Interviewer: The target is a nucleotide kinase from Bdelloidea, possibly one domain of it: MVDIIFIGGSPGSGKTSVCNLINQDKSWVLIDFGWLREFHLNREWSNTSDEEEHMSFENLIFILKNYHRYGYKNVLVNDLSDERLSQLSNYLSSDEFKYLIITLTVGNDDILKQRVLEPTRDSGFRNFERAIEVNRNIRQRELVRNEVQLDNTRMTVKETAEKVLEILEEFQKKL

The starting design is a 69-residue minibinder: ETVRERIEEYVRKALKSMREQYGEEAYRQFKEAIRFFIEGSLEAGLSEEQIELKLIFFVRRTFRKYRER

A model of the two together, with the target as the first chain:
């Protein structure tokens, strides 16, 4: 039994689609970090700052601790930056919280570019050069504590979600 | 002020902000993405009021994605 599941990955890696599909089936708590920022940022996000992002991250940590206090399990968290994922052990004690990070990677830059440029995406983000850079950095860095990377280059969203659930089951057996 | 006029002004402000924050290429890509979104919404039979609401979420998500690394 896991308290929190973080889904990571570059833009275009499929994070949001996978989280939505799992939530459709499992009905777990789903938190998107971007939603917490939408409460106070303007429509164009032009009033962002490092201090605002840090406050929003503190709000996320508070919310996660509160769900834990009330006995919620399998709390699904989307849309933290790769940097924030690497910092989680500073804020969530391993004695108190059992969490898993599943980071989606794409093993082919052209496939990732196609995914970022897909015109039916639910956002207008199209910066595939940055997405490729983020994805490469993730693939080349050492694993973060409690992290499993999942290459979904040749997988559908459904296949990816099923594999995420399998990884979760395997992790839970080791607890 | 008509719903269409509100949409047009909102798009103009969003594009200006994208250009100022993220430059010319981001502006060009966002302009095309907004055009495709509006055209697809009209093809799906959405009213101008429905498009206005969905466009706000589309724009906010776009800026969030650009700010996120």

Where does it sit?

Designer: Mainly its third helix meets the target, between a loop carrying R43, E44 and W45 and another spanning P119 to R126, near the target's acidic E38 and D79. All structures and binding effects here are computed predictions, not measurements.

Interviewer: That design is our first baseline. The opening trial makes the binder replacements A14->R, S17->G, V59->Q and T62->L. A14 has no steady contact, S17 touches target E44, V59 grazes R43, and T62 hydrogen-bonds to the G124 backbone. Does predicted binding improve or worsen?

Designer: It worsens greatly, with no reliable bound structure. Leucine cannot make threonine's side-chain hydrogen bond, which may contribute, but no replacement is isolated.

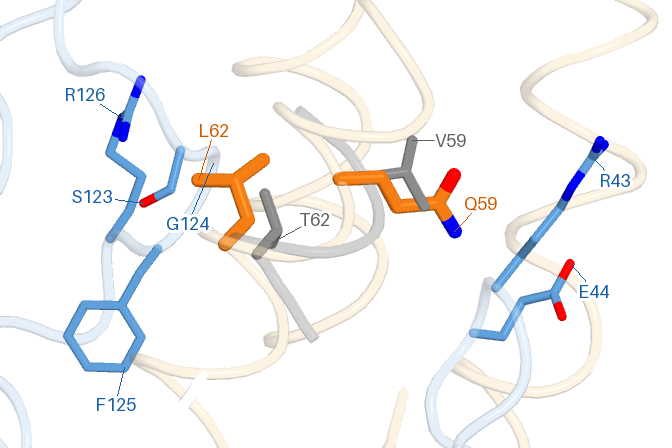
T62->L and V59->Q, laid onto the earlier pose near target R43 and G124, with old side chains gray, new ones orange and target residues blue. Throughout, dashed lines are the polar contacts of just the one model drawn; the discussion ignores those that don't recur across predictions.

Interviewer: Next come Q21->M, E25->D, F58->A and R64->Q. Q21 bonds to target E44's backbone, E25 has no steady partner, F58 lies against target D122 to G124, and R64 forms salt bridges with target D32, E38 and D79. Tighter or looser?

Designer: Far looser in the prediction, with no convincing placement. Losing the ring and the salt bridges is a plausible cause.

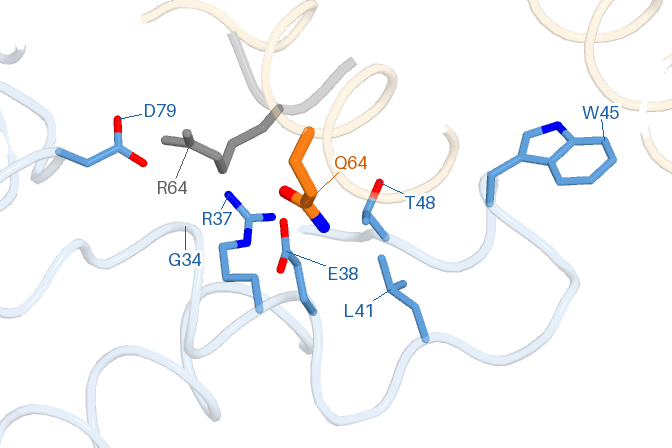
R64->Q near target E38, W45 and D79.

Interviewer: Binder F63 rests on target E44 and W45. Does F63->Y impair binding?

Designer: Yes, predicted binding is impaired. Tyrosine keeps both contacts, but binder S17 and Q21 lose target E44, and binder K65 approaches the like-charged target R121. The added hydroxyl may shift how the binder sits.

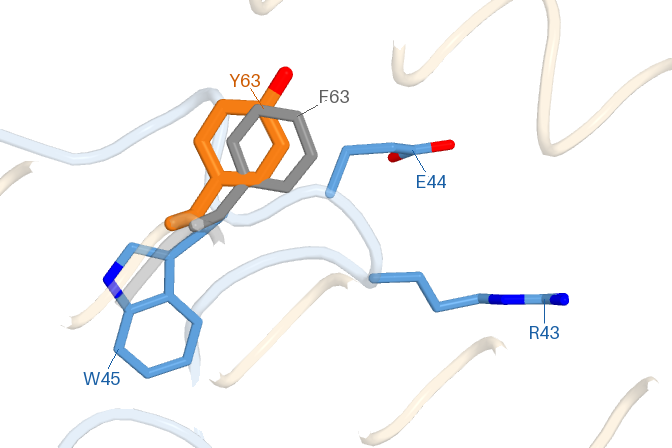
F63->Y beside target R43, E44 and W45.

Interviewer: Take R61->N, F63->I, R64->A and R67->P. The old residues meet target D122, W45, the acidic cluster and T48, respectively. Can this variant out-bind the baseline?

Designer: No, it is predicted to fall far short, and its position is uncertain. Salt bridges disappear and proline tends to disrupt helices, so several causes are possible.

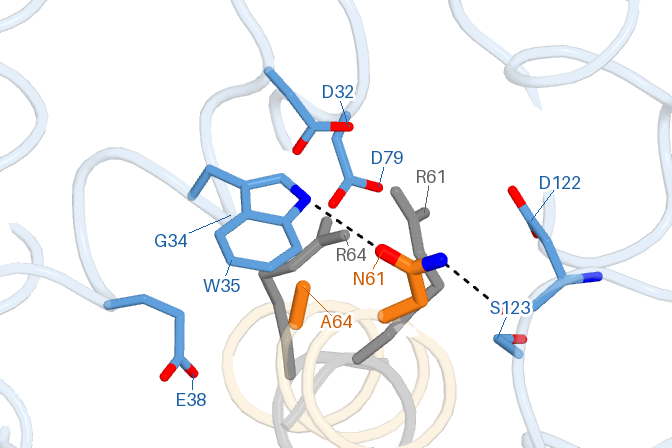
R61->N and R64->A near target E38, D79 and D122.

Interviewer: What about S17->H, F58->L, F63->M and Y66->W? S17 and F63 touch target E44, F58 covers target S123, and Y66 meets target F125 and the R126 backbone. Does binding improve or worsen?

Designer: Computed binding worsens sharply, leaving no dependable pose. The aromatic positions may need particular shapes as well as hydrophobicity.

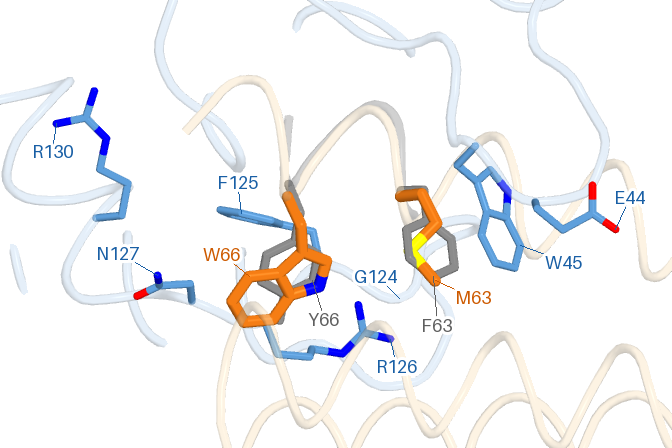
Y66->W and F63->M near target W45, F125 and R126.

Interviewer: Binder R60 lies against the like-charged target R43, and its backbone bonds to target W45. Is the R60->K variant tighter or looser?

Designer: Neither; predicted affinity roughly matches the baseline, which keeps arginine. Lysine touches target E38, R43 and W45, so another long, positive side chain apparently serves.

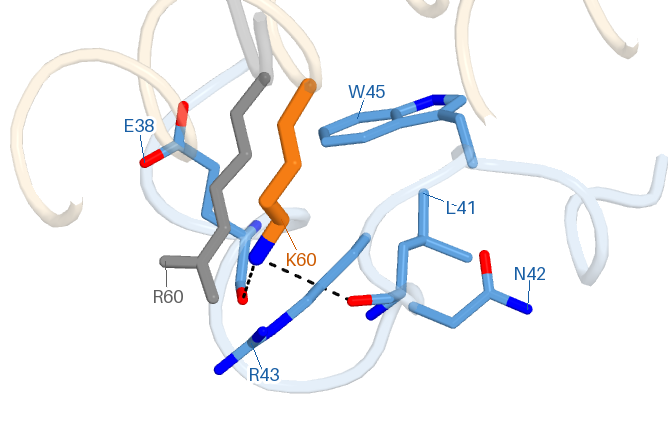
R60->K among target E38, R43 and W45.

Interviewer: Now F58->L alone, replacing the ring along target D122, S123 and G124. Does that impair binding?

Designer: Yes, modelled binding is impaired. Leucine reaches only S123, and binder S17 and Q21 lose target E44, though other contacts form. The broad ring probably fits this loop better.

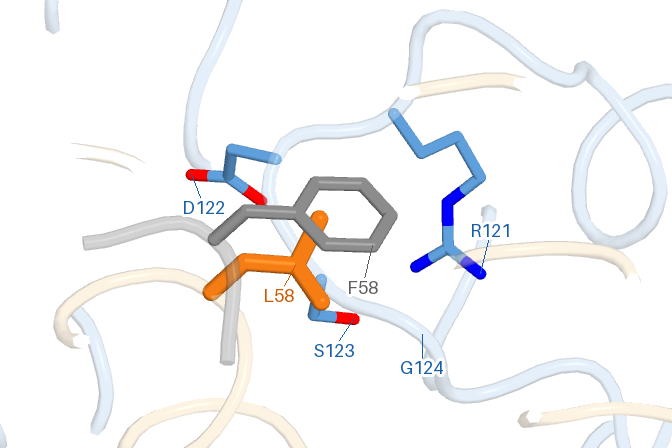
F58->L beside target D122, S123 and G124.

Interviewer: Binder G40 has no steady target contact. Can G40->R out-bind the baseline?

Designer: Yes, it is predicted to, and it becomes the baseline. Arginine reaches from the second helix to target T120. That added contact seems to outweigh a lost hydrogen bond between binder R67 and target T48.

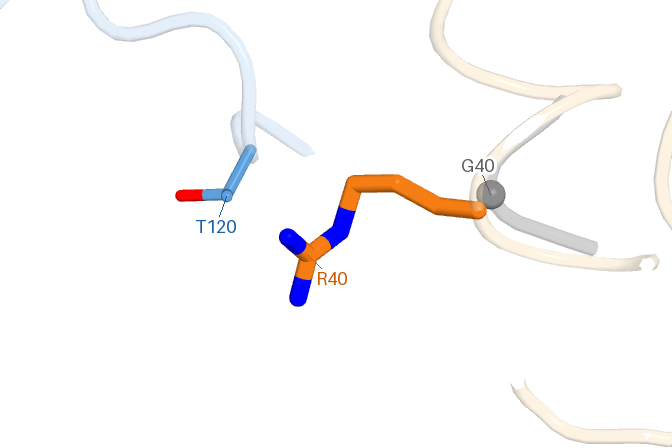
G40->R beside target T120.

Interviewer: Consider F37->A, R40->G, E49->A and Q50->E. Of these binder residues, only R40 steadily touches the target, at T120. Does binding improve or worsen?

Designer: It is predicted to worsen. None of the new residues holds a contact, and binder K65 loses its salt bridge to target D79. Undoing R40 probably contributes, although the others could affect the fold.

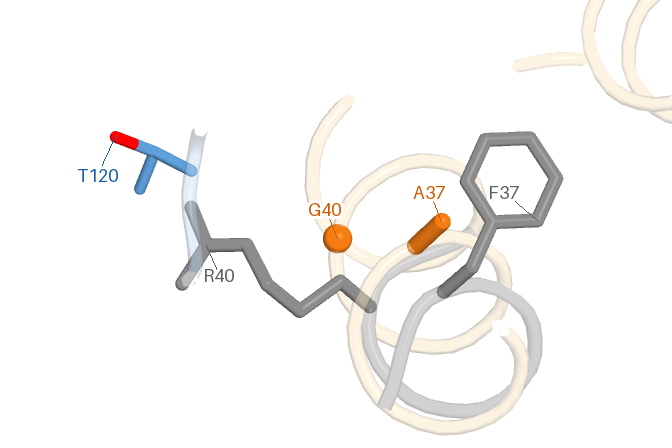
R40->G and F37->A with target T120.

Interviewer: Near the binder's C-terminus come R61->K, K65->D, E68->M and R69->Y. R61 pairs with target D122 and R69 with target E83. K65 pairs with target D79 but lies near positive K15, while E68 sits close to negative D79. Tighter or looser?

Designer: Tighter, by prediction, and all four enter the baseline. K61 pairs with target D79, D65 hydrogen-bonds to target S123, and M68 touches target D79 and S81. Y69 nestles against target P11, F125 and V134 and bonds to K15. Aromatic packing and relief of the old repulsions may help, though D65 now sits near D79 itself. No single replacement can take the credit.

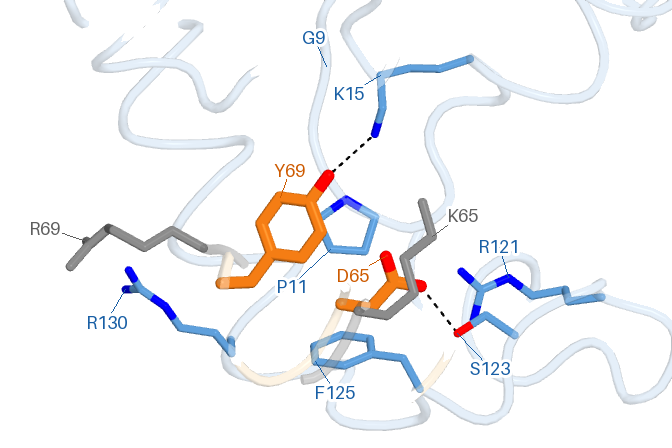
R69->Y and K65->D near target P11, K15, S123 and F125.

Interviewer: In this baseline, binder R60 forms a salt bridge with target E38. Does R60->S impair binding?

Designer: Yes, expected binding is impaired. Serine hydrogen-bonds to E38, but that residue loses its salt bridges to both binder positions 60 and 64. Since lysine is tolerated earlier, length and positive charge seem to matter.

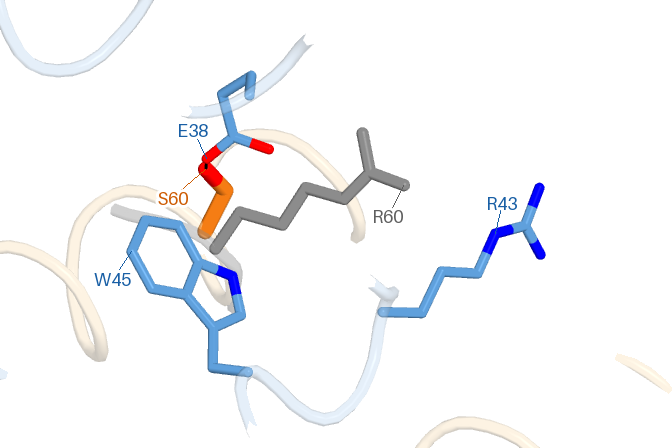
R60->S near target E38, R43 and W45.

Interviewer: Try Q29->D, K61->S, D65->N and Y66->F. Q29 bonds to target R126's backbone, K61 pairs with target D79, D65 bonds to target S123, and Y66 leans on target F125. Can this out-bind the baseline?

Designer: No, it falls short in the prediction. N65 and F66 keep those contacts and D29 still touches R126, without the bond. S61 only brushes target D122 and S123, making its lost salt bridge a suspect.

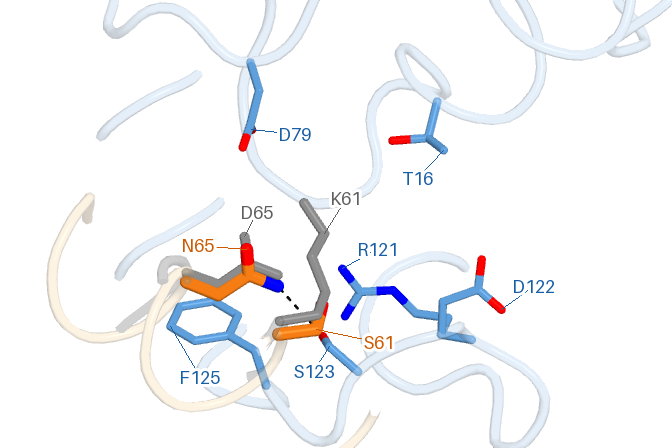
D65->N and K61->S near target D79, S123 and F125.

Interviewer: Then S17->H, T62->H, F63->K and R64->V. The old residues meet target E44, G124, W45 and the E38 and D79 pair, respectively. Does binding improve or worsen?

Designer: Predicted binding worsens greatly, with no trustworthy complex. Removing threonine's hydroxyl, a ring and salt bridges together probably costs too much.

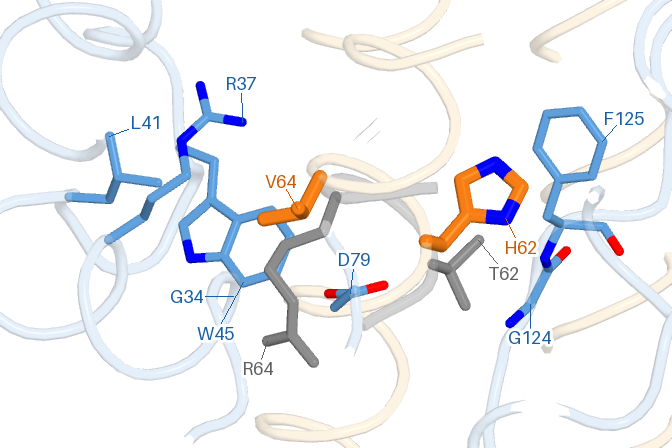
R64->V and T62->H near target W45, D79 and G124.

Interviewer: Binder K13, on the first helix, only just reaches target E44. Is K13->R tighter or looser?

Designer: Neither; computed affinity is about level, so the baseline stays. Arginine pairs with E44 but also approaches positive target R43, and binder Y69 loses target V134. These effects may cancel.

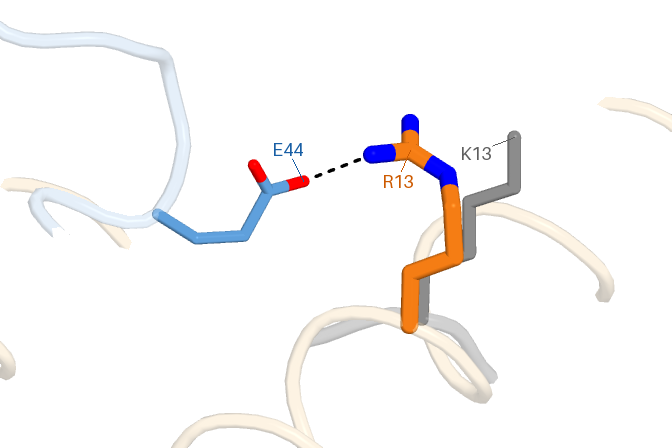
K13->R beside target E44.

Interviewer: Next are A14->E, Q29->N, F58->S and R60->V. A14 grazes target E44, Q29 bonds to target R126, F58 covers the target's S123 loop, and R60 pairs with target E38. Is binding impaired?

Designer: Yes, severely in the prediction, and no credible pose emerges. That fits the setbacks from shrinking positions 58 and 60 individually, though the others may contribute.

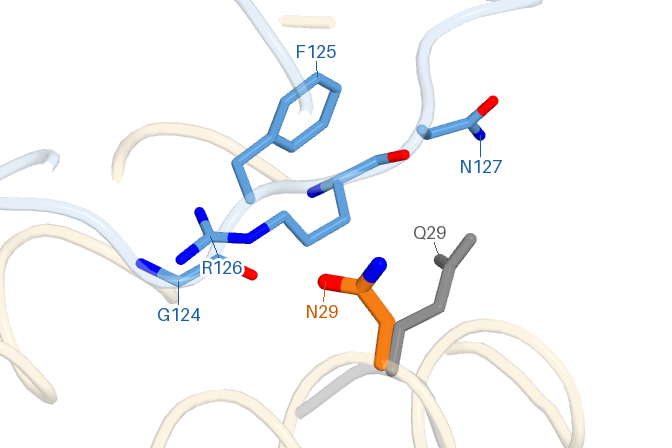
Q29->N, laid onto the earlier pose near target F125, R126 and N127.

Interviewer: Take E9->R, K13->R, E25->R and Q29->A. Binder E9 and E25 lack steady contacts, K13 skims target E44, and Q29 bonds to target R126's backbone. Can this out-bind the baseline?

Designer: Yes, it is predicted to, and all four are kept. R13 pairs with target E44 and R25 with target E129, while R9 finds no steady partner. A29 still touches R126, whose backbone now bonds to binder Y66. Since K13->R alone looks neutral, the E129 bridge is a plausible contributor, but it is not isolated.

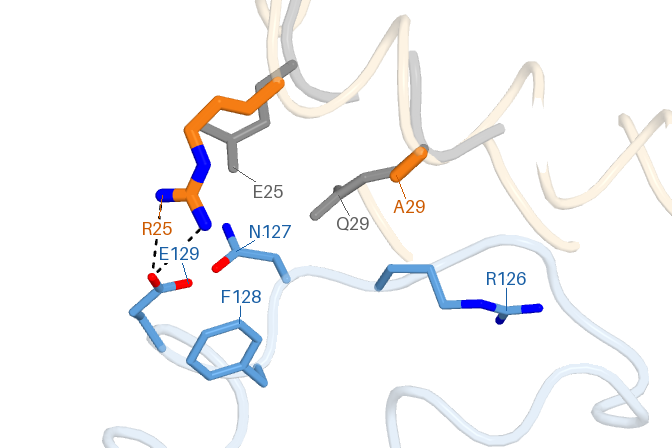
Q29->A and E25->R near target R126 and E129.

Interviewer: Which design is best overall?

Designer: That one, predicted to bind far better than the start. It carries E9->R, K13->R, E25->R, Q29->A, G40->R, R61->K, K65->D, E68->M and R69->Y: ETVRERIERYVRRALKSMREQYGERAYRAFKEAIRFFIERSLEAGLSEEQIELKLIFFVRKTFRDYRMY

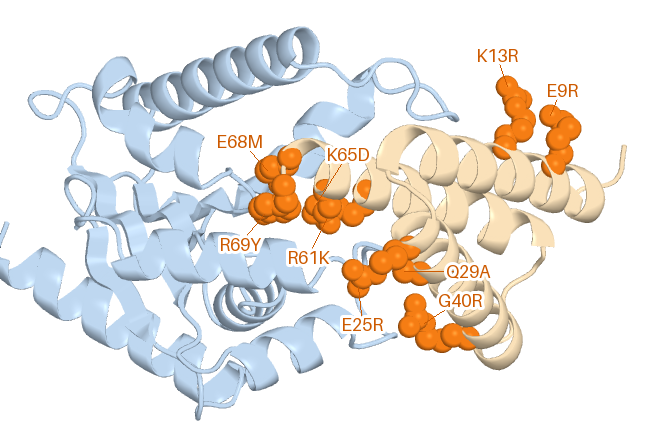
The final complex, with the target pale blue, the binder pale orange and changed side chains as orange spheres.

Interviewer: What does this target want from a binder?

Designer: The predictions favor a third helix with long, positive side chains at 60, 61 and 64, facing target E38 and D79. They favor phenylalanine at 58 along target D122 to G124, and at 63 against target W45. Binder T62 and Y66 supply hydrogen bonds to the target's loop backbone, and arginine at 40 extends the interface to target T120.

Single replacements support the choices at 40, 58, 60 and 63. The rest relies on grouped changes, including a hydrogen-bonding residue at 65, uncharged methionine at 68, tyrosine at 69 against target P11 and F125, and arginine at 25 opposite target E129. The predictions disfavor shrinking 58 or 60, adding a hydroxyl at 63, and stripping several of the third helix's central contacts at once.